Minibinder variants against a DUF488 domain-containing protein

The binder covers a surface of loops and neighbouring helices on a DUF488 domain-containing protein from Micrococcales. One target loop presents methionine, tryptophan and arginine side chains, a nearby helix adds arginine and histidine, and another loop offers alanines and a lysine. The site thus combines positive charge, nonpolar patches and backbone groups open to hydrogen bonding.

Target sequence: MAELSSKWTFRRTYGDAPETKGTRVLVDRMWPRGIKKETLDIDEWAKDAAPSAELRSWFHDDREGRWSEFQNRYRAELDDNADAADLAERLSHSAHVTLLTAAKDIEHSHVPVLAHWLQDNAQ

The starting design is a helical minibinder of 67 residues: SIYELAENFYDEENDEYYEKHKDTKEGRAGYYYYLYYNYGWLGSDPDEEFLKIINTEDFKEFVKSIQ

In silico complex, binder last:
Amino acid sequence: MAELSSKWTFRRTYGDAPETKGTRVLVDRMWPRGIKKETLDIDEWAKDAAPSAELRSWFHDDREGRWSEFQNRYRAELDDNADAADLAERLSHSAHVTLLTAAKDIEHSHVPVLAHWLQDNAQ
Amino acid sequence: SIYELAENFYDEENDEYYEKHKDTKEGRAGYYYYLYYNYGWLGSDPDEEFLKIINTEDFKEFVKSIQ
């Protein structure tokens, strides 16, 4: 598993100052509550690369105990996901990518898993 | 499906969209799933509208139904 390069930045959709660079991609399945589309300046809404509803429900039942296995299962979903493969190809042309999420704890969300997968599959 | 309905709650008129669909079980479930995704799965802080729902029997039954 390659170390995540400086190409990737993670930001919450809520916050004071958006210092986003490059291509801005919303990676949540649902639109963030309370944010108008005109207010959230994104280039893509990659909702089809988000974890499946089944995986989300399974992980939510025990987030601490299931974190490692969640990462494995989510990578397996991405490996079979044509929309994720297309996303990786499109983002391979960007010098910098900002992944946007409403997740409160980004580091224990699907976002870092997706970023590593996209980096590994951009070739 | 409730997931497709949940995906339609994506503009400033989310509560108005709920008012249009609240009279059906599927419409309510879609709205509840949308809220559950934001506040349960993603862990966002609840707003005042969600706080009115979280302790209702309807919402508790919904949560049980998706487990």

All structures and outcomes described here are predictions from a model, with no experimental test behind them. Each round makes one mutation in the working design, meaning the best binder so far, and is compared with it.

Round 1. The mutation is Y to F at position 39, in the binder's third helix, where the tyrosine lies against target R33 and hydrogen bonds to it. The modelled interface deteriorates, and Y39 stays. The variant cannot be placed on the target with confidence. Since phenylalanine lacks only the hydroxyl, that group's bond to R33 probably matters in this design.

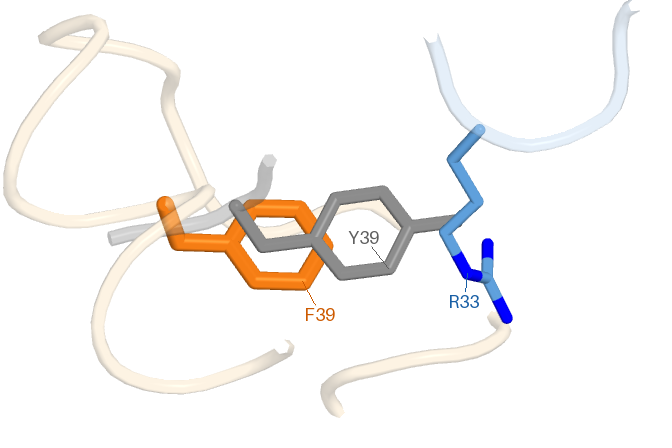
Y to F at position 39 beside target R33, with the old side chain gray, the new one orange and the target residue blue. In every panel, a dashed line is a polar contact in that particular model; the discussion ignores those that don't recur across predictions.

Round 2. Binder Y37, in the same helix, contacts target D28, R29, M30 and R56 and hydrogen bonds to the R29 backbone. Y to E at position 37 is inferior by the score and is dropped. No reliable binding geometry emerges. Glutamate could in principle pair with the arginines, but it likely cannot replace the broad packing surface of the ring.

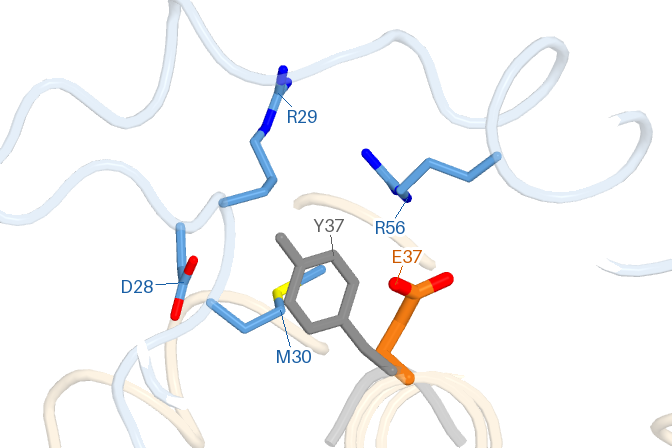
Y to E at position 37, overlaid on the earlier design's pose, with target D28, R29, M30 and R56.

Round 3. N to W at position 38 replaces a third-helix asparagine that hydrogen bonds to the backbone of target R33. The result is inferior by the score, so N38 remains. The model leaves the binder's placement uncertain. A bulky indole may not fit where a small amide approaches the target's main chain.

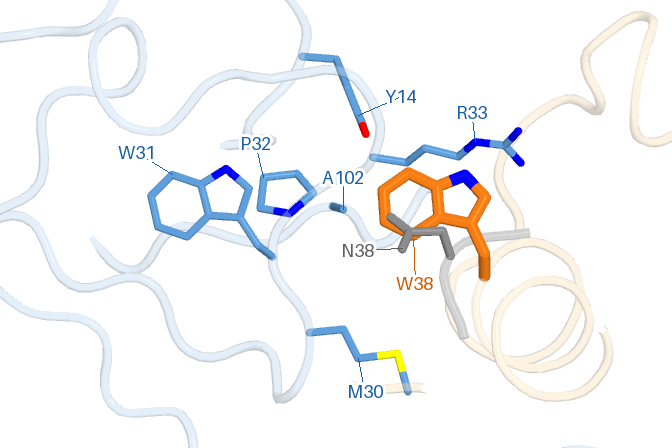
N to W at position 38 among target Y14, M30, W31, P32, R33 and A102.

Round 4. Y to T at position 36 alters a third-helix residue that only grazes target H60. The modelled interface deteriorates, and the mutation is set aside. There is no dependable complex to inspect, and so light a contact explains little. Threonine, being small and β-branched, may support the binder's own helix less well.

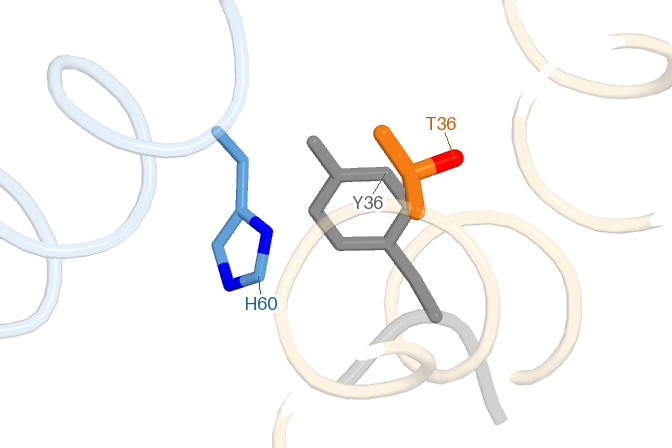
Y to T at position 36 beside target H60.

Round 5. Binder F9, in the loop after the first helix, makes marginal contact with target W31. With F to Y at position 9, the modelled interface is essentially unchanged, and the working design keeps F9. The tyrosine has no persistent target contact, which suggests that its hydroxyl is tolerated but adds nothing.

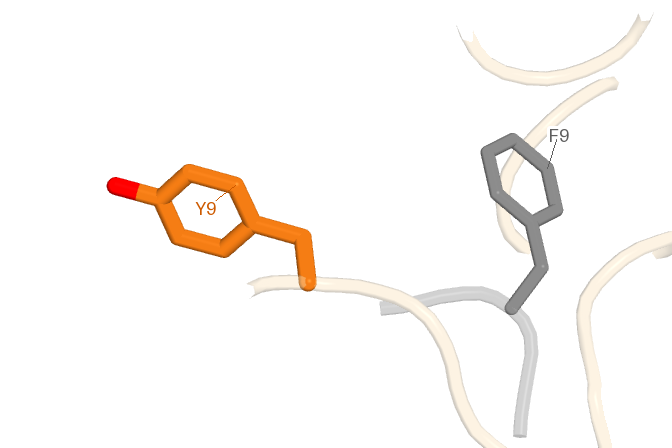
F to Y at position 9, with the old binder overlaid on the new pose and no target residue near enough to draw.

Round 6. Y to N at position 36 returns to the tyrosine that brushes target H60. This variant is inferior by the score and is discarded. Its position on the target is unresolved. Asparagine is not β-branched, so loss of the tyrosine ring is a likelier common cause for this result and the threonine one.

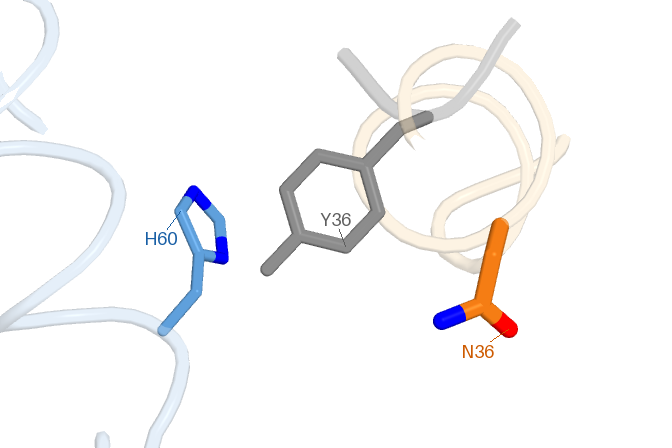
Y to N at position 36 beside target H60.

Round 7. G to Q at position 40 adds a side chain in the third helix, where the glycine backbone hydrogen bonds to target H60. The two designs are about level by the score, and G40 stays. Glutamine rests against H60 in place of that bond, perhaps trading one modest interaction for another.

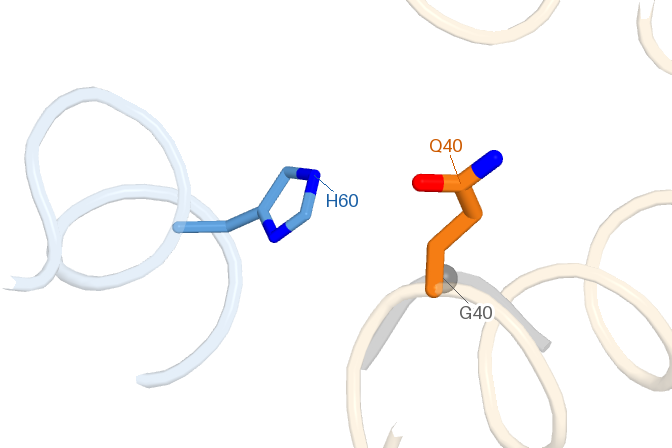
G to Q at position 40 beside target H60.

Round 8. In the binder's second helix, E12 lies against target K36 and forms a salt bridge with it. E to K at position 12 leaves the modelled interface much as it was and is not adopted. The lysine finds no lasting partner on the target. The original ion pair probably contributes little, as is common for salt bridges exposed to water.

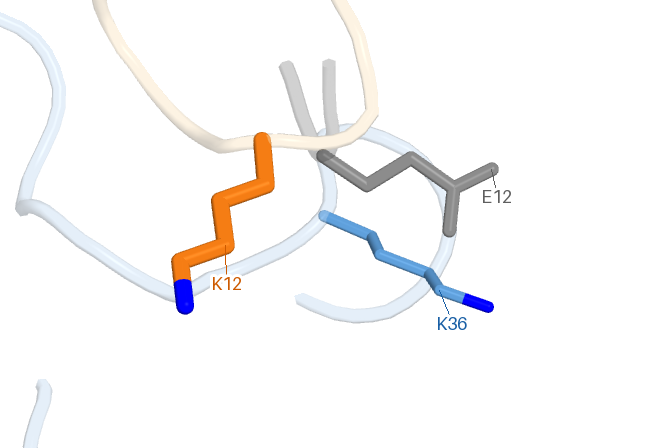
E to K at position 12 beside target K36.

Round 9. L to I at position 42 changes the end of the third helix, where leucine nestles against target D28, A102 and A103 and shares a backbone-to-backbone hydrogen bond with K104. The modelled interface deteriorates, so L42 is retained. The variant yields no trustworthy arrangement of the two chains. Isoleucine is the same size but branches closer to the backbone, which may disturb both the packing and the hydrogen bond.

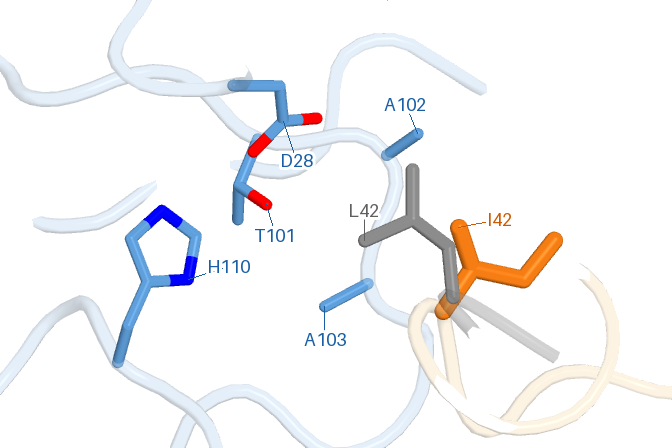
L to I at position 42 among target D28, T101, A102, A103 and H110.

Round 10. F to L at position 9 puts an aliphatic side chain in place of the ring that skims target W31. By the score the variant is inferior, and F9 stays. The model cannot settle on a placement. Because tyrosine is tolerated here, an aromatic ring of that size may help shape the binder's loop.

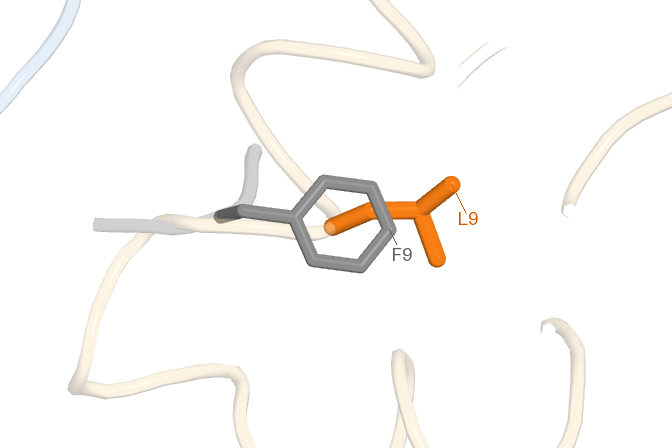
F to L at position 9, with no target residue near enough to draw.

Round 11. F to D at position 50 changes a fourth-helix residue that has no consistent contact with the target. The modelled interface improves greatly, and this variant becomes the working design. D50 forms a salt bridge with target R33, while binder D47 loses its own bridge to that arginine. Position 50 may simply be a better place from which to offer R33 a carboxylate.

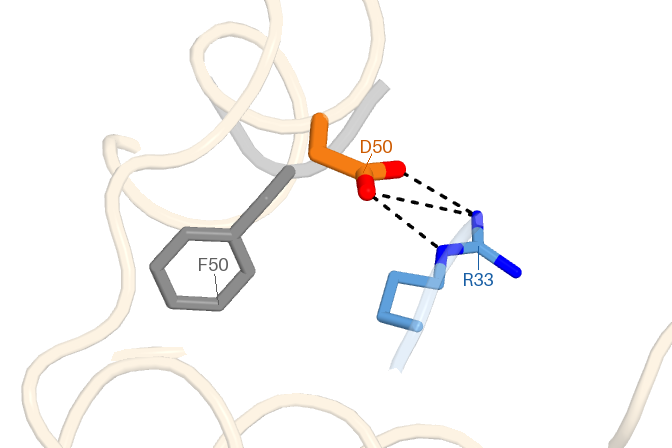
F to D at position 50 beside target R33.

Round 12. Binder S44, in the loop after the third helix, hydrogen bonds to the backbone of target A102. S to V at position 44 makes no appreciable difference by the score, so serine stays. Valine sits against target Y14 and A102, and this nonpolar contact plausibly offsets the missing hydrogen bond.

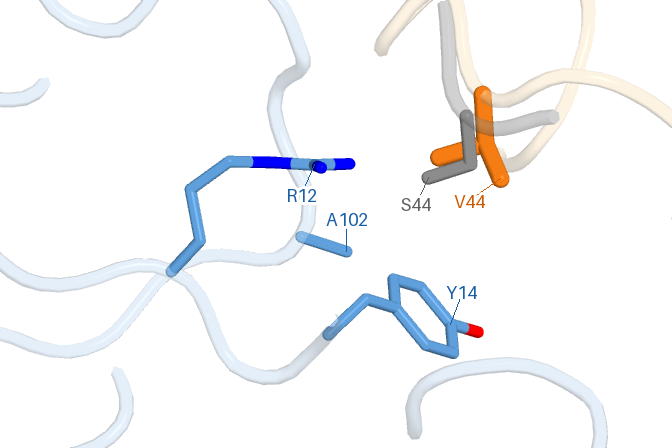
S to V at position 44 with target R12, Y14 and A102.

Round 13. Y to D at position 10 replaces a loop tyrosine that leans on target W31 and K37. The modelled interface holds about steady, and the working design keeps Y10. Aspartate still contacts both residues and adds a salt bridge to K37, which may compensate for its smaller surface.

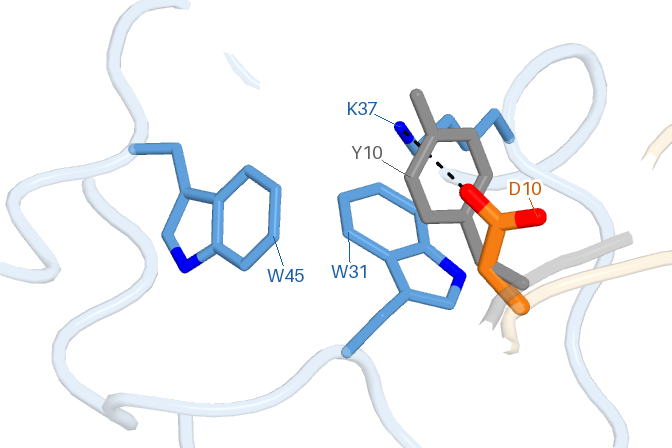
Y to D at position 10 with target W31, K37 and W45.

Round 14. D to K at position 15 reverses the charge of a second-helix residue with no stable target contact. The variant is far superior by the score, and K15 joins D50 in the working design. The lysine lies against target R33, bringing like charges close, so this contact does not readily explain the gain. Elsewhere, binder N8 gains a hydrogen bond to target K47, and binder Y34 gains contact with W31 and a hydrogen bond to the P32 backbone. Binder Y3 and A6 leave target A53 and M30, and binder E7 loses its salt bridge to K47. The benefit may come from this wider reseating of the binder.

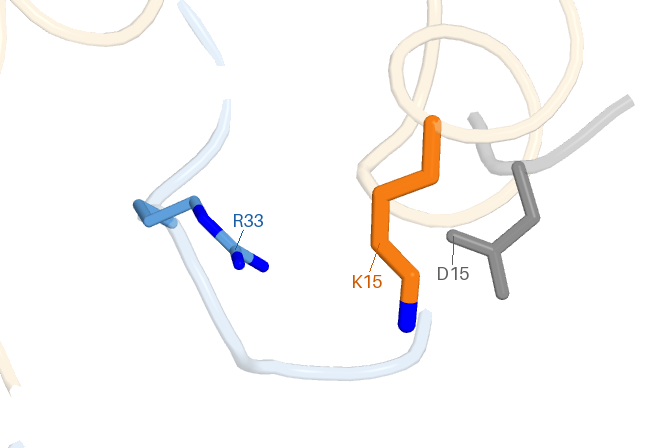
D to K at position 15 beside target R33.

Round 15. G to E at position 40 replaces a glycine that now only brushes target H60. The modelled interface deteriorates sharply, and G40 is kept. Glutamate makes glancing contact with target H60 and R63. The first-helix contacts lost in round 14 return, while binder N8 loses its bond to target K47, E7 its packing against R29, and Y10 its contact with W45. Glutamine was neutral in an earlier design, so the cause may be the charge or the binder's altered seating.

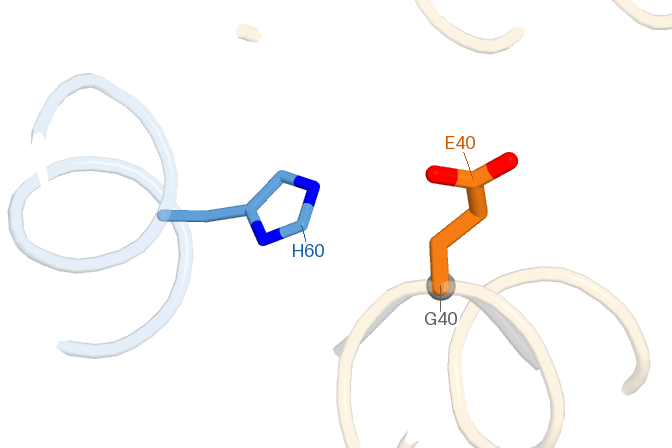
G to E at position 40 beside target H60.

Round 16. F to W at position 9 enlarges a ring that now lightly touches target W31 and W45. The variant is far inferior by the score and is dropped. Tryptophan only grazes W31, while binder Y36 gains packing against target H60, and binder W41 against F59 and F70. These contacts do not explain the decline. Taken with the tyrosine and leucine results, it suggests that the loop prefers a single six-membered ring.

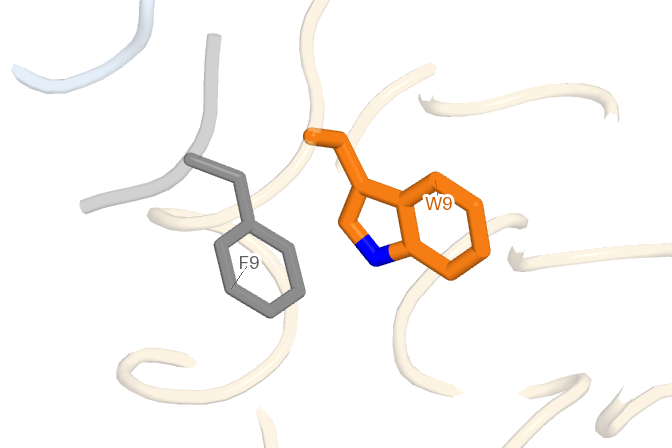
F to W at position 9, with the old binder overlaid on the new pose and no target residue near enough to draw.

Round 17. Binder Y34, in the third helix, lies across target M30, W31 and R33 and hydrogen bonds to the backbone of W31, P32 and R33. With Y to K at position 34, the modelled interface deteriorates severely, so Y34 stays. No convincing complex is predicted. Lysine probably cannot reproduce the combination of flat ring and hydroxyl, and it brings positive charge toward R33.

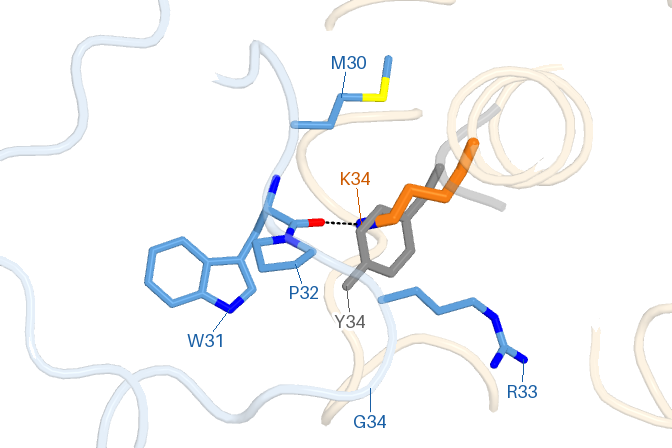
Y to K at position 34 among target M30, W31, P32, R33 and G34.

Round 18. Y to W at position 36 replaces a tyrosine that, in the working design, hydrogen bonds to target H60. By the score the result is far inferior, and Y36 remains. Tryptophan presses against target R56 and H60 without that bond. Binder W41 gains contact with target F59 and F70, and the binder's I66 backbone bonds to S57. Meanwhile binder Y34 loses its packing against target W31, and binder E12 is no longer near the like charge of E38. The larger ring may tip the binder toward the target's helices at the expense of its loop.

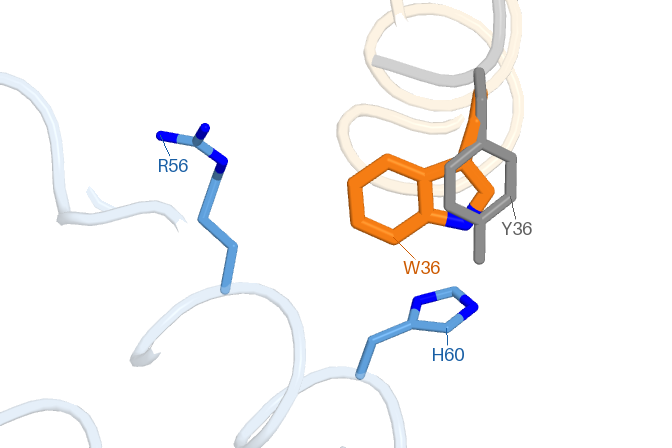
Y to W at position 36 with target R56 and H60.

The best design overall carries F to D at position 50 and D to K at position 15. It is far superior to the start by the score, and its interface is predicted with confidence.

Final sequence: SIYELAENFYDEENKEYYEKHKDTKEGRAGYYYYLYYNYGWLGSDPDEEDLKIINTEDFKEFVKSIQ

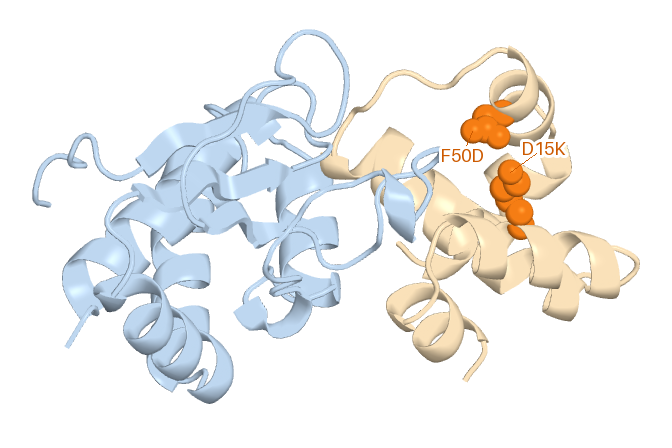
The final complex, with the target pale blue, the binder pale orange and the changed side chains, K15 and D50, as orange spheres.

The predictions favor a binder that surrounds target R33 and hydrogen bonds to the backbone of its loop. The binder's third helix carries this interface, with tyrosines at 34 and 37 for packing and backbone bonds, a small amide at 38, and tyrosine at 39 against R33. Leucine at 42 fits the target loop around A102. Aspartate at 50 pairs with R33, as does binder D11 in the final design. Lysine is favored over aspartate at 15, although it was tried only alongside D50 and its effect may be indirect.

The predictions also favor keeping binder F9 and Y36, which are sensitive despite their limited target contact. Tyrosine is the only tolerated replacement tried at 9, and both smaller and larger residues fare worse at 36. Positions 10, 12 and 44 each accept the mutation tried, without gain. The changes to avoid are loss of the ring at 34 or 37, a bulky residue at 38, removal of the hydroxyl at 39, glutamate at 40 and β-branching at 42.